# A nanobody against a Dabb family protein from Amedibacillus dolichus

Target, a Dabb family protein from Amedibacillus dolichus: MVKHVLFVKLKDNSPASCEAVKELFLSMKEHIDFIRELQVGIDYLHSERSYDVVLELVVDSPEDLERYQSNDYHVHKVKSYIHKVRSASATVDYIY

Starting nanobody (numbered sequentially, not by an antibody scheme): QVQLVESGGSLVQPGGSLRLSCAASGRSFIPLTDGWFRQAPGKEREFVAAINVIDDRTNYADSAKGRFTLSRDNTKNTVYLQMNSLKPDDTAVYYCAASTSLRLKRDAGYYDYWGQGTQVTVSS

A model of the two together, with the target as the first chain:
Amino acid sequence: MVKHVLFVKLKDNSPASCEAVKELFLSMKEHIDFIRELQVGIDYLHSERSYDVVLELVVDSPEDLERYQSNDYHVHKVKSYIHKVRSASATVDYIY
Amino acid sequence: QVQLVESGGSLVQPGGSLRLSCAASGRSFIPLTDGWFRQAPGKEREFVAAINVIDDRTNYADSAKGRFTLSRDNTKNTVYLQMNSLKPDDTAVYYCAASTSLRLKRDAGYYDYWGQGTQVTVSS
Repeated sequence: MVKHVLFVKLKDNSPASCEAVKELFLSMKEHIDFIRELQVGIDYLHSERSYDVVLELVVDSPEDLERYQSNDYHVHKVKSYIHKVRSASATVDYIY
Repeated sequence: QVQLVESGGSLVQPGGSLRLSCAASGRSFIPLTDGWFRQAPGKEREFVAAINVIDDRTNYADSAKGRFTLSRDNTKNTVYLQMNSLKPDDTAVYYCAASTSLRLKRDAGYYDYWGQGTQVTVSS
């Protein structure tokens, strides 16, 4: 199993903006059938080190993570929107 | 807070055309759905049309189909409602609305952000 964890910091981290990002991330489960698990959280603490939204995604293998990274819905719909609204991002990908 | 501002409402003759626009003030918020509603005097606010910001899918009320067209300028984060073949029954205050949902819901309760409204009057 592979877990992809993505932290996103938004240019505008208002509740409305965070909810829009969360909804769009969650929509990937309906469009990308090899995603096994998908969880999205909005940060509540707002500390100096905090990001604003976290995505946690599980796929079966490293090959499936590559399929996700090149997936049409992910690249052309989700990533296109996220690039307009994000100020920073960080990722961790691990096998377990 | 997100503020939506409509413009373009006017007095037109039956059969005429009008283009409404709606923009978010501040430009920091990008919704997932933009919509238009209208309210005539003494009536409840009714759905006119909605567009999905992500895939440009649209949903039109029966009264709007074939006459009204939604479009969106993503560079300006602005939504437009082109209204053709206007009838006296189209007279109303038109409200733009926005949602953080991807679904093109017709119920006003699914829209969290609203403009102040713009008056459209079609005189017979």

All structures and changes in binding were computed, not measured in the laboratory.

1. In predicted binding, p.Ile30Gly, p.Leu102Glu, p.Arg103Tyr and p.Tyr113Ile made the binder far inferior to its parent, the starting nanobody. No reliable pose emerged. Ile30 (CDR1) had rested on target Tyr81 and Val85, while in CDR3 Leu102 had met target Glu23 and Leu24, Arg103 had formed a salt bridge with target Glu30, and Tyr113 had touched target Ala16. Lost packing, the lost bridge and a new carboxylate near target Glu23 were all plausible causes.

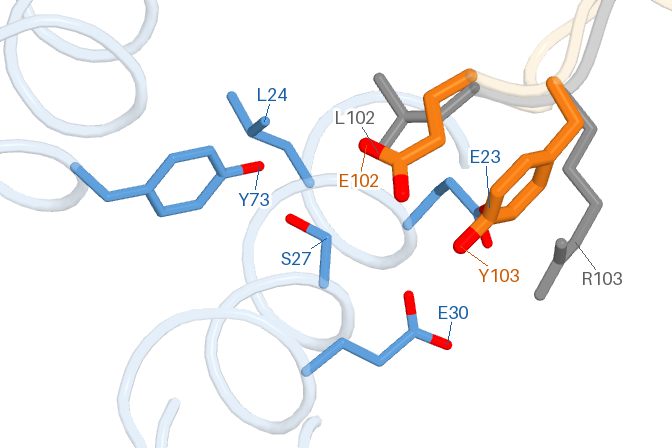
Replacements p.Leu102Glu and p.Arg103Tyr, overlaid on the parent's pose near target Glu23, Leu24 and Glu30, with old side chains gray, new ones orange and target residues blue. The close-ups each come from a single predicted structure, whose polar contacts are dashed; the text counts only contacts that most of the models share.

2. The p.Ser28Gly, p.Thr100Pro, p.Ser101Arg, p.Asp112Trp mutant was expected to bind more avidly than the parent, and succeeded it. Ser101 had only grazed target Glu23, whereas Arg101 lay against it and formed a salt bridge with target Glu19. Trp112 covered target Pro15, Ala16 and Glu19, where aspartate had made no lasting contact. Pro100 kept threonine's contacts with target Ala16, Glu19 and Ala20, while Gly28 gave up a hydrogen bond to target Asp12. Charge pairing and added aromatic surface probably outweighed that loss, although no replacement was tested alone.

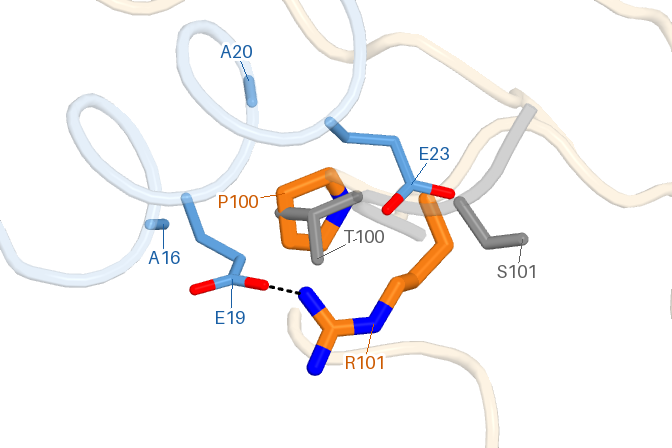
Replacements p.Thr100Pro and p.Ser101Arg beside target Ala16, Glu19, Ala20 and Glu23.

3. Replacements p.Arg57Ser and p.Leu104Gly yielded a binder predicted to grip about as firmly as the parent, which was retained. Neither position, in CDR2 and CDR3 respectively, engaged the target before or after. Elsewhere, the Phe29 backbone gained a hydrogen bond to target Asp12 and Arg101 a salt bridge to target Glu23, without evident benefit.

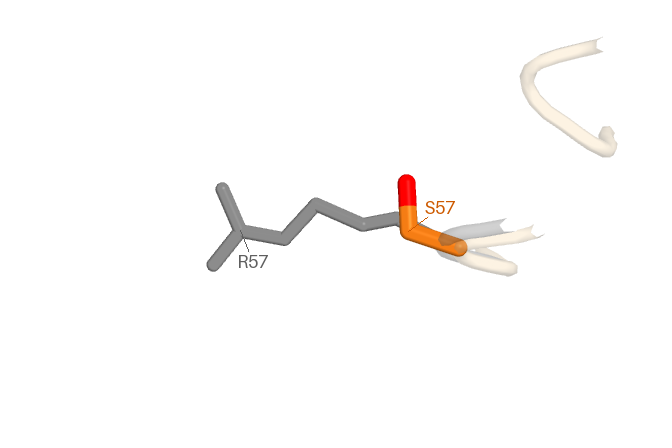
Replacement p.Arg57Ser, with no target residue near enough to draw.

4. Grafting p.Arg27Ser, p.Pro31Asn, p.Ile54Phe and p.Leu102Gly onto the parent greatly loosened its modelled grip, and the pose became uncertain. Arg27 and Pro31 had been peripheral, but Ile54 (CDR2) had nestled against target Leu24, Lys77 and Tyr81, its backbone hydrogen-bonded to that lysine. Leu102 had held target Glu23 through packing and a backbone hydrogen bond. Phenylalanine may have crowded the first site, and glycine left no side chain for the second.

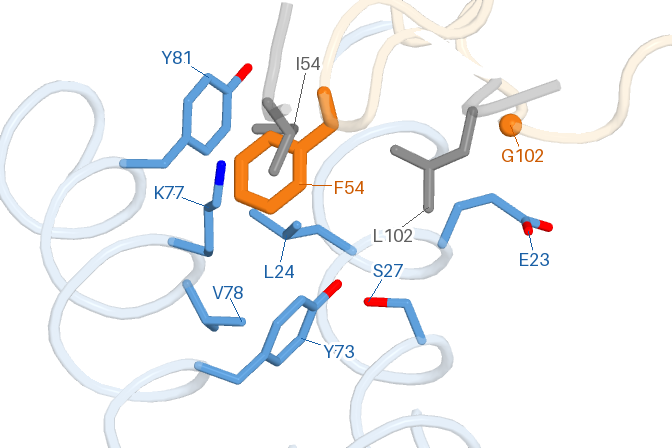
Replacements p.Ile54Phe and p.Leu102Gly near target Glu23, Leu24, Lys77 and Tyr81.

5. The pair p.Phe29Thr and p.Arg101Leu sharply weakened predicted affinity. No dependable complex was obtained. Threonine offered less surface than the Phe29 ring, which had lain on target Ala16 and Ser17, and leucine could not reproduce the salt bridge to target Glu19. Either loss could have been responsible.

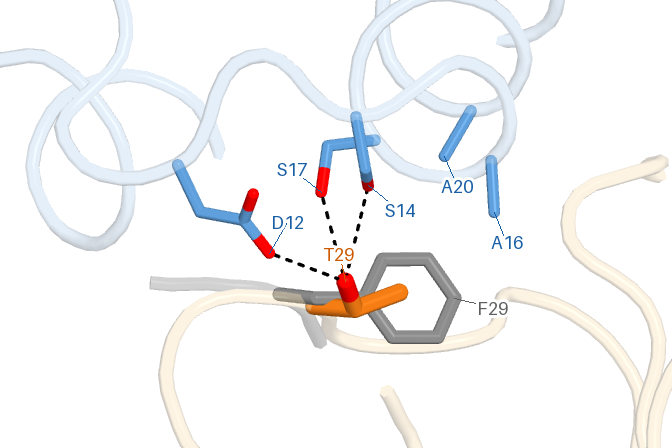
Replacement p.Phe29Thr near target Asp12, Ala16 and Ser17.

6. After p.Leu102Ile and p.Tyr113Pro, the binder was predicted to bind more loosely. Ile102 kept the backbone hydrogen bond to target Glu23 but shifted its packing to target Leu24, and Pro113 lost tyrosine's contact with target Ala16. Packing also lapsed between binder Ile30, Pro100 and Arg101 and target Lys84, Ala16 and Glu19, respectively. New contacts, including Leu32 with target Leu24 and an Arg101 salt bridge to target Glu23, apparently did not compensate.

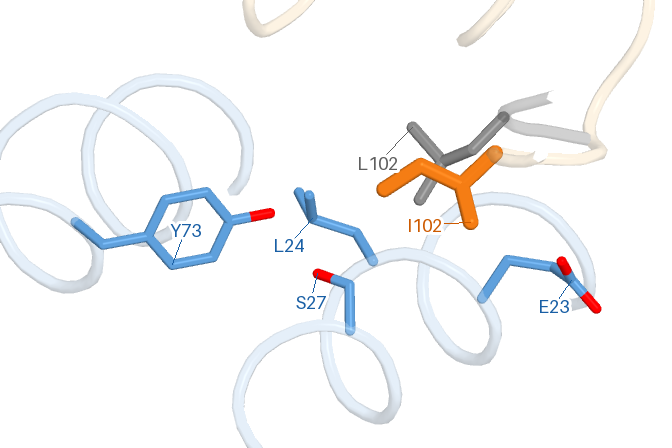
Replacement p.Leu102Ile beside target Glu23 and Leu24.

7. In computed binding, p.Thr33Ser and p.Arg57Ser made the binder superior to the parent, and both were carried forward. Neither position had a persistent target contact in either form, so contacts did not explain the gain. An indirect effect on CDR1 or CDR2 was possible.

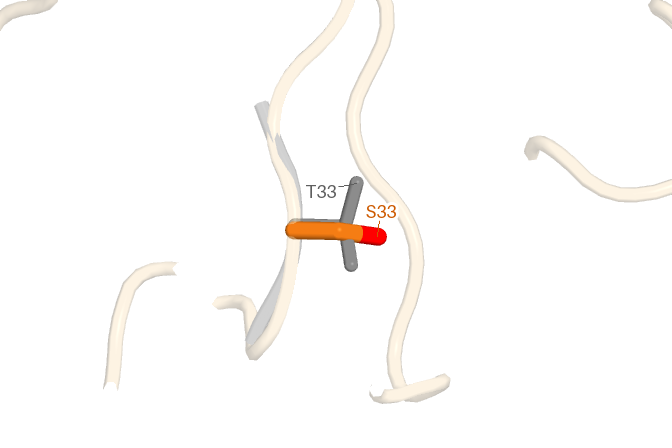
Replacement p.Thr33Ser, with no target residue within drawing range.

8. The p.Phe29Leu, p.Ile30Val, p.Leu32Phe mutant was expected to bind far less avidly than the parent. It could not be placed reliably. In the parent, Phe29 had covered target Ala16 and Ser17, Ile30 had reached target Tyr81, Lys84 and Val85, and Leu32 had fitted among target Ala20, Glu23 and Tyr81. All the replacements were hydrophobic, suggesting that CDR1 needed particular shapes as well as nonpolar character.

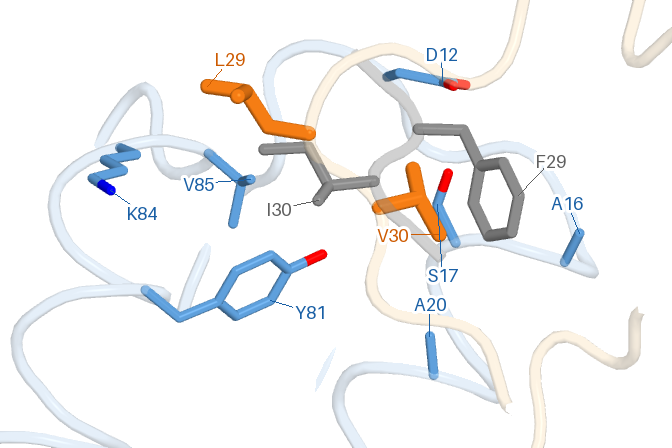
Replacements p.Ile30Val and p.Phe29Leu near target Ala16, Ser17, Tyr81 and Val85.

9. Replacements p.Asp55Ser and p.Lys105Tyr gave a binder whose modelled grip roughly matched the parent's, and were not kept. Each removed a charge, but neither the old nor the new side chains held the target, consistent with the neutral result.

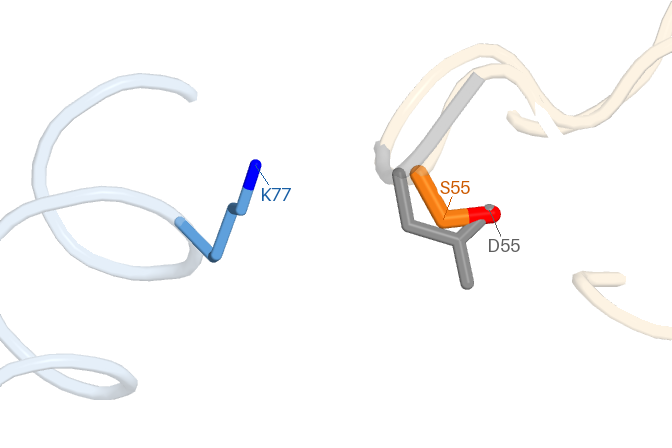
Replacement p.Asp55Ser near target Lys77.

10. Introducing p.Phe29Trp, p.Pro31Val, p.Leu102Thr and p.Tyr113Trp greatly loosened the predicted grip. The pose was unresolved. Phe29 and Tyr113 had both leaned on target Ala16, where larger rings may not have fitted. Threonine offered target Glu23 less surface than Leu102, and losing Pro31, which only brushed target Tyr81, may have relaxed CDR1.

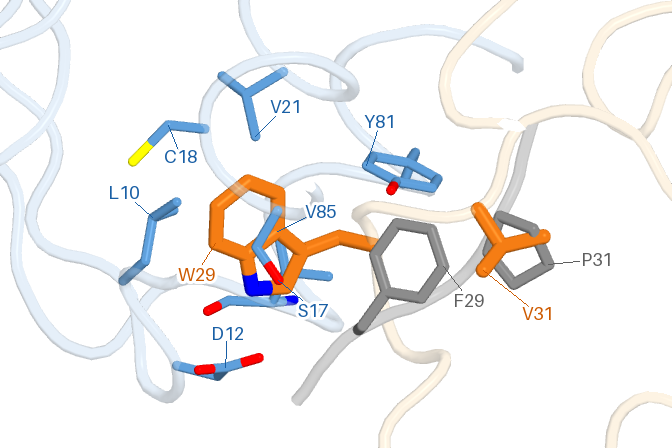
Replacements p.Phe29Trp and p.Pro31Val, overlaid on the parent's pose near target Asp12, Ser17 and Tyr81.

11. Together, p.Leu32Ile, p.Ile54Arg, p.Asp55Ser and p.Arg101Lys severely weakened computed affinity, leaving no credible pose. Arginine brought a positive charge to where Ile54 had met target Leu24 and Lys77. Isoleucine altered the branching of Leu32 beside target Tyr81, and lysine kept the charge of Arg101 but not its geometry toward target Glu19. Ser55, tolerated in design 9, was the least likely cause.

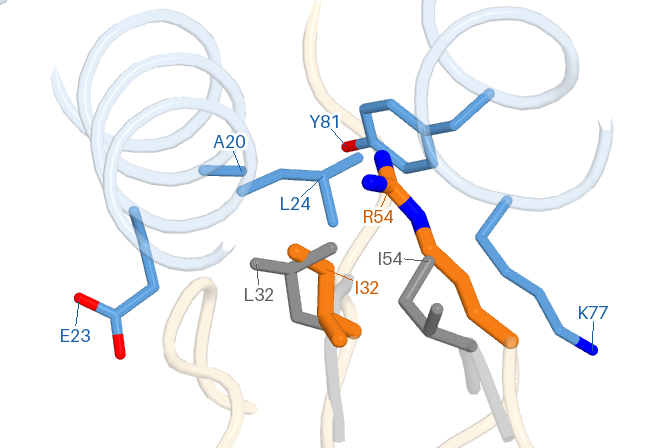
Replacements p.Ile54Arg and p.Leu32Ile, overlaid on the parent's pose near target Ala20, Leu24, Lys77 and Tyr81.

12. After p.Arg27Ser, p.Ile54Glu and p.Trp112Met, binding was predicted to be much looser. No trustworthy arrangement was found. Glutamate might have paired with target Lys77, but it also placed a charge by target Leu24 and Tyr81, where Ile54 had supplied nonpolar surface. Methionine lacked the broad ring that had covered target Pro15, Ala16 and Glu19. Arg27 had scarcely reached target Asp12.

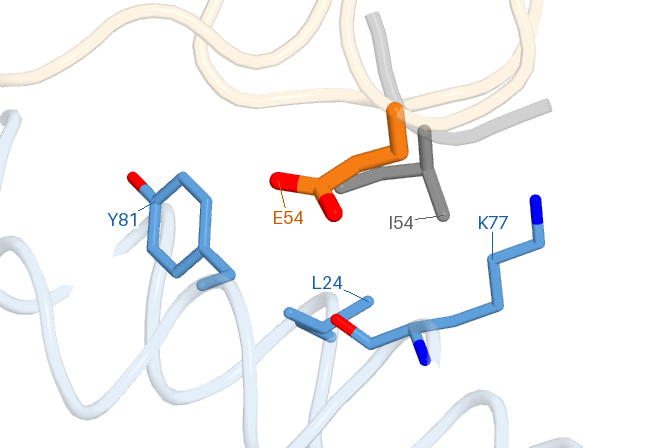
Replacement p.Ile54Glu, overlaid on the parent's pose near target Leu24, Lys77 and Tyr81.

13. In modelled binding, p.Arg27Tyr and p.Leu32Gln left the binder far inferior to the parent, with no settled pose. Glutamine put a polar amide where Leu32 had fitted against target Ala20, Glu23 and Tyr81. This seemed the likelier cause, although every design that replaced the peripheral Arg27 also fared badly.

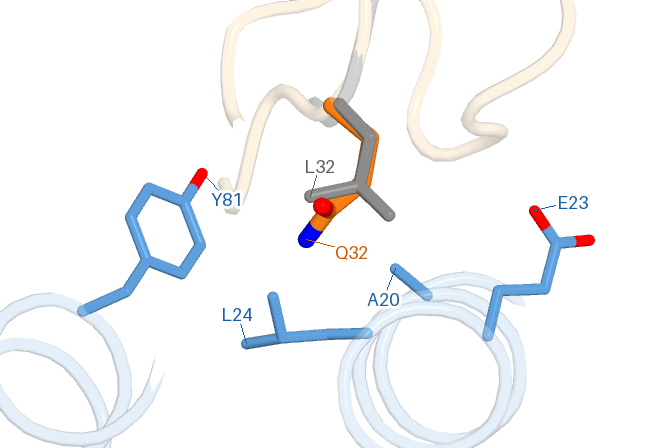
Replacement p.Leu32Gln near target Ala20, Glu23, Leu24 and Tyr81.

14. The p.Gly28Gln, p.Phe29Leu mutant was expected to bind less avidly than the parent. Gly28 had skimmed target Asp12, Ser17 and Val85, whereas Gln28 skimmed only the aspartate. Leu29 lost phenylalanine's contacts with target Ala16 and Ser17, suggesting that the flat ring suited this helical surface better than a branched chain.

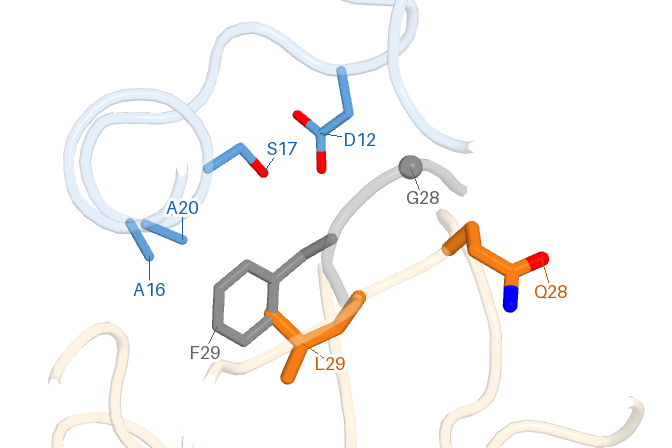
Replacements p.Phe29Leu and p.Gly28Gln near target Asp12, Ala16 and Ser17.

15. Replacements p.Gly28Ala, p.Leu32Ala and p.Leu102Met yielded a binder predicted to grip far less firmly. Its placement was uncertain. Ala32 was probably too short to fill leucine's place by target Ala20 and Tyr81. Flexible methionine may have fitted target Glu23 less well than Leu102, and Ala28 may have restricted the CDR1 backbone.

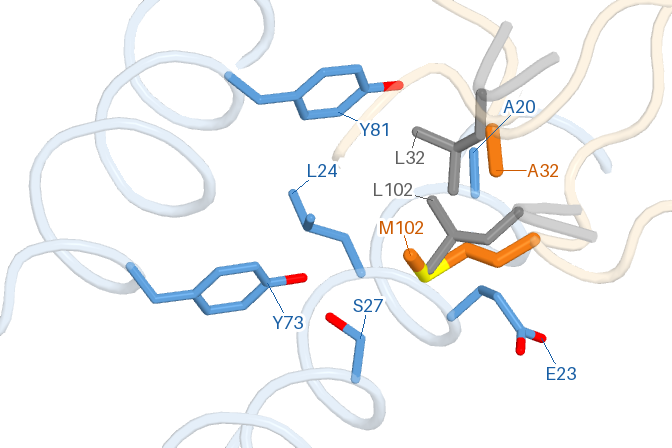
Replacements p.Leu102Met and p.Leu32Ala near target Ala20, Glu23, Leu24 and Tyr81.

16. Grafting p.Asp55Ser, p.Ala108Pro and p.Tyr110Gly onto the parent improved its computed grip, and this design became the parent. None of these positions made a stable target contact before or after. Proline and glycine may have changed the preferred shape of CDR3, but the contacts offered no explanation.

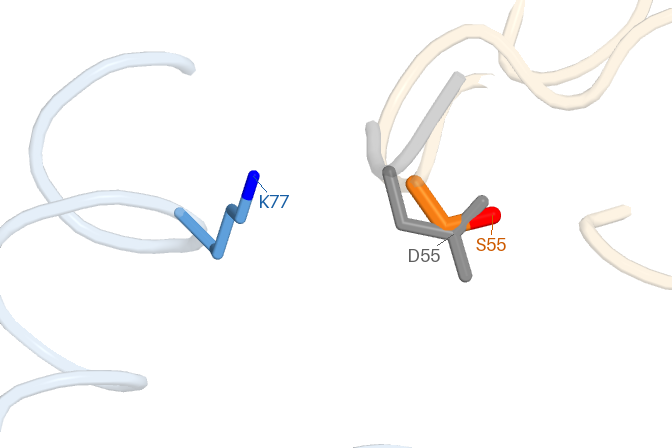
Replacement p.Asp55Ser in the vicinity of target Lys77.

17. The pair p.Ile30Gly and p.Pro100Ser greatly weakened predicted affinity. Gly30 preserved the backbone hydrogen bond to target Tyr81 but lost all of isoleucine's packing on target Tyr81, Lys84 and Val85. Ser100 kept proline's contacts with target Glu19 and Ala20. Elsewhere, Trp112 lost target Pro15 and Glu19, while Arg101 gained a salt bridge to target Glu23. The missing isoleucine was the most direct explanation, though a more flexible CDR3 may have contributed.

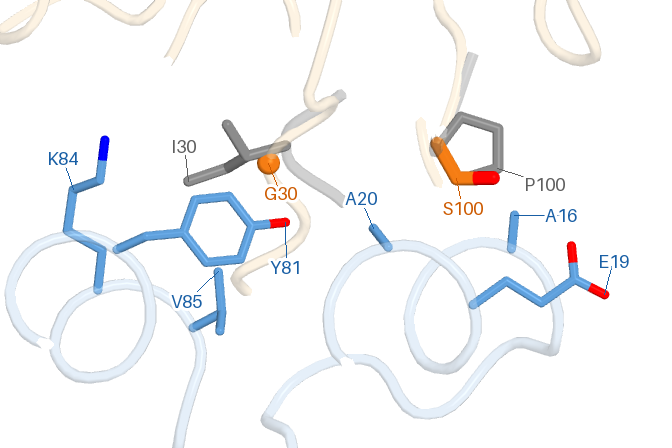
Replacements p.Pro100Ser and p.Ile30Gly near target Glu19, Ala20, Tyr81 and Val85.

Design 16 was the best overall, with a confidently modelled interface and far better predicted binding than the starting nanobody. It carried p.Ser28Gly, p.Thr33Ser, p.Asp55Ser, p.Arg57Ser, p.Thr100Pro, p.Ser101Arg, p.Ala108Pro, p.Tyr110Gly and p.Asp112Trp.

Final sequence: QVQLVESGGSLVQPGGSLRLSCAASGRGFIPLSDGWFRQAPGKEREFVAAINVISDSTNYADSAKGRFTLSRDNTKNTVYLQMNSLKPDDTAVYYCAASPRLRLKRDPGGYWYWGQGTQVTVSS

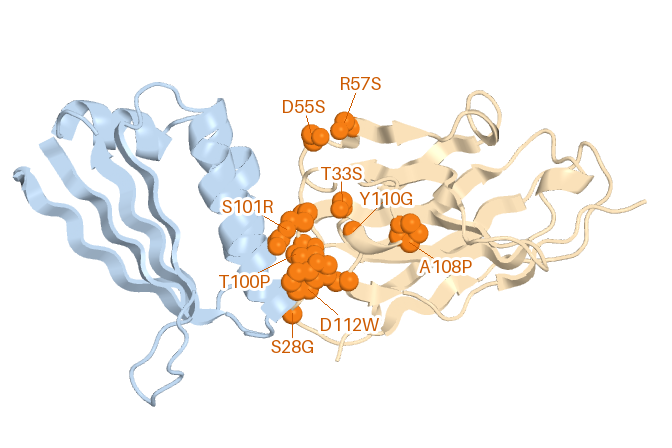
The final complex, with the target pale blue, the binder pale orange and side chains differing from the start as orange spheres.

The predictions favored closely fitted nonpolar side chains on the target's helices. In CDR1, these were Phe29 on target Ala16 and Ser17, Ile30 on target Tyr81, Lys84 and Val85, and Leu32 among target Ala20, Glu23 and Tyr81. CDR2 supplied Ile54 on target Leu24 and Lys77. In CDR3, they favored compact Pro100 over target Glu19 and Ala20, positively charged Arg101 paired with target Glu19, Leu102 on target Glu23, and aromatic Trp112 and Tyr113 around target Ala16. Backbone hydrogen bonds from binder positions 30, 54 and 102 accompanied this packing.

Positions away from the interface were more tolerant and sometimes brought predicted gains. The predictions argued against shrinking, enlarging, rebranching or adding polarity to the nonpolar anchors, and against replacing Arg101, although combined replacements left each residue's share uncertain.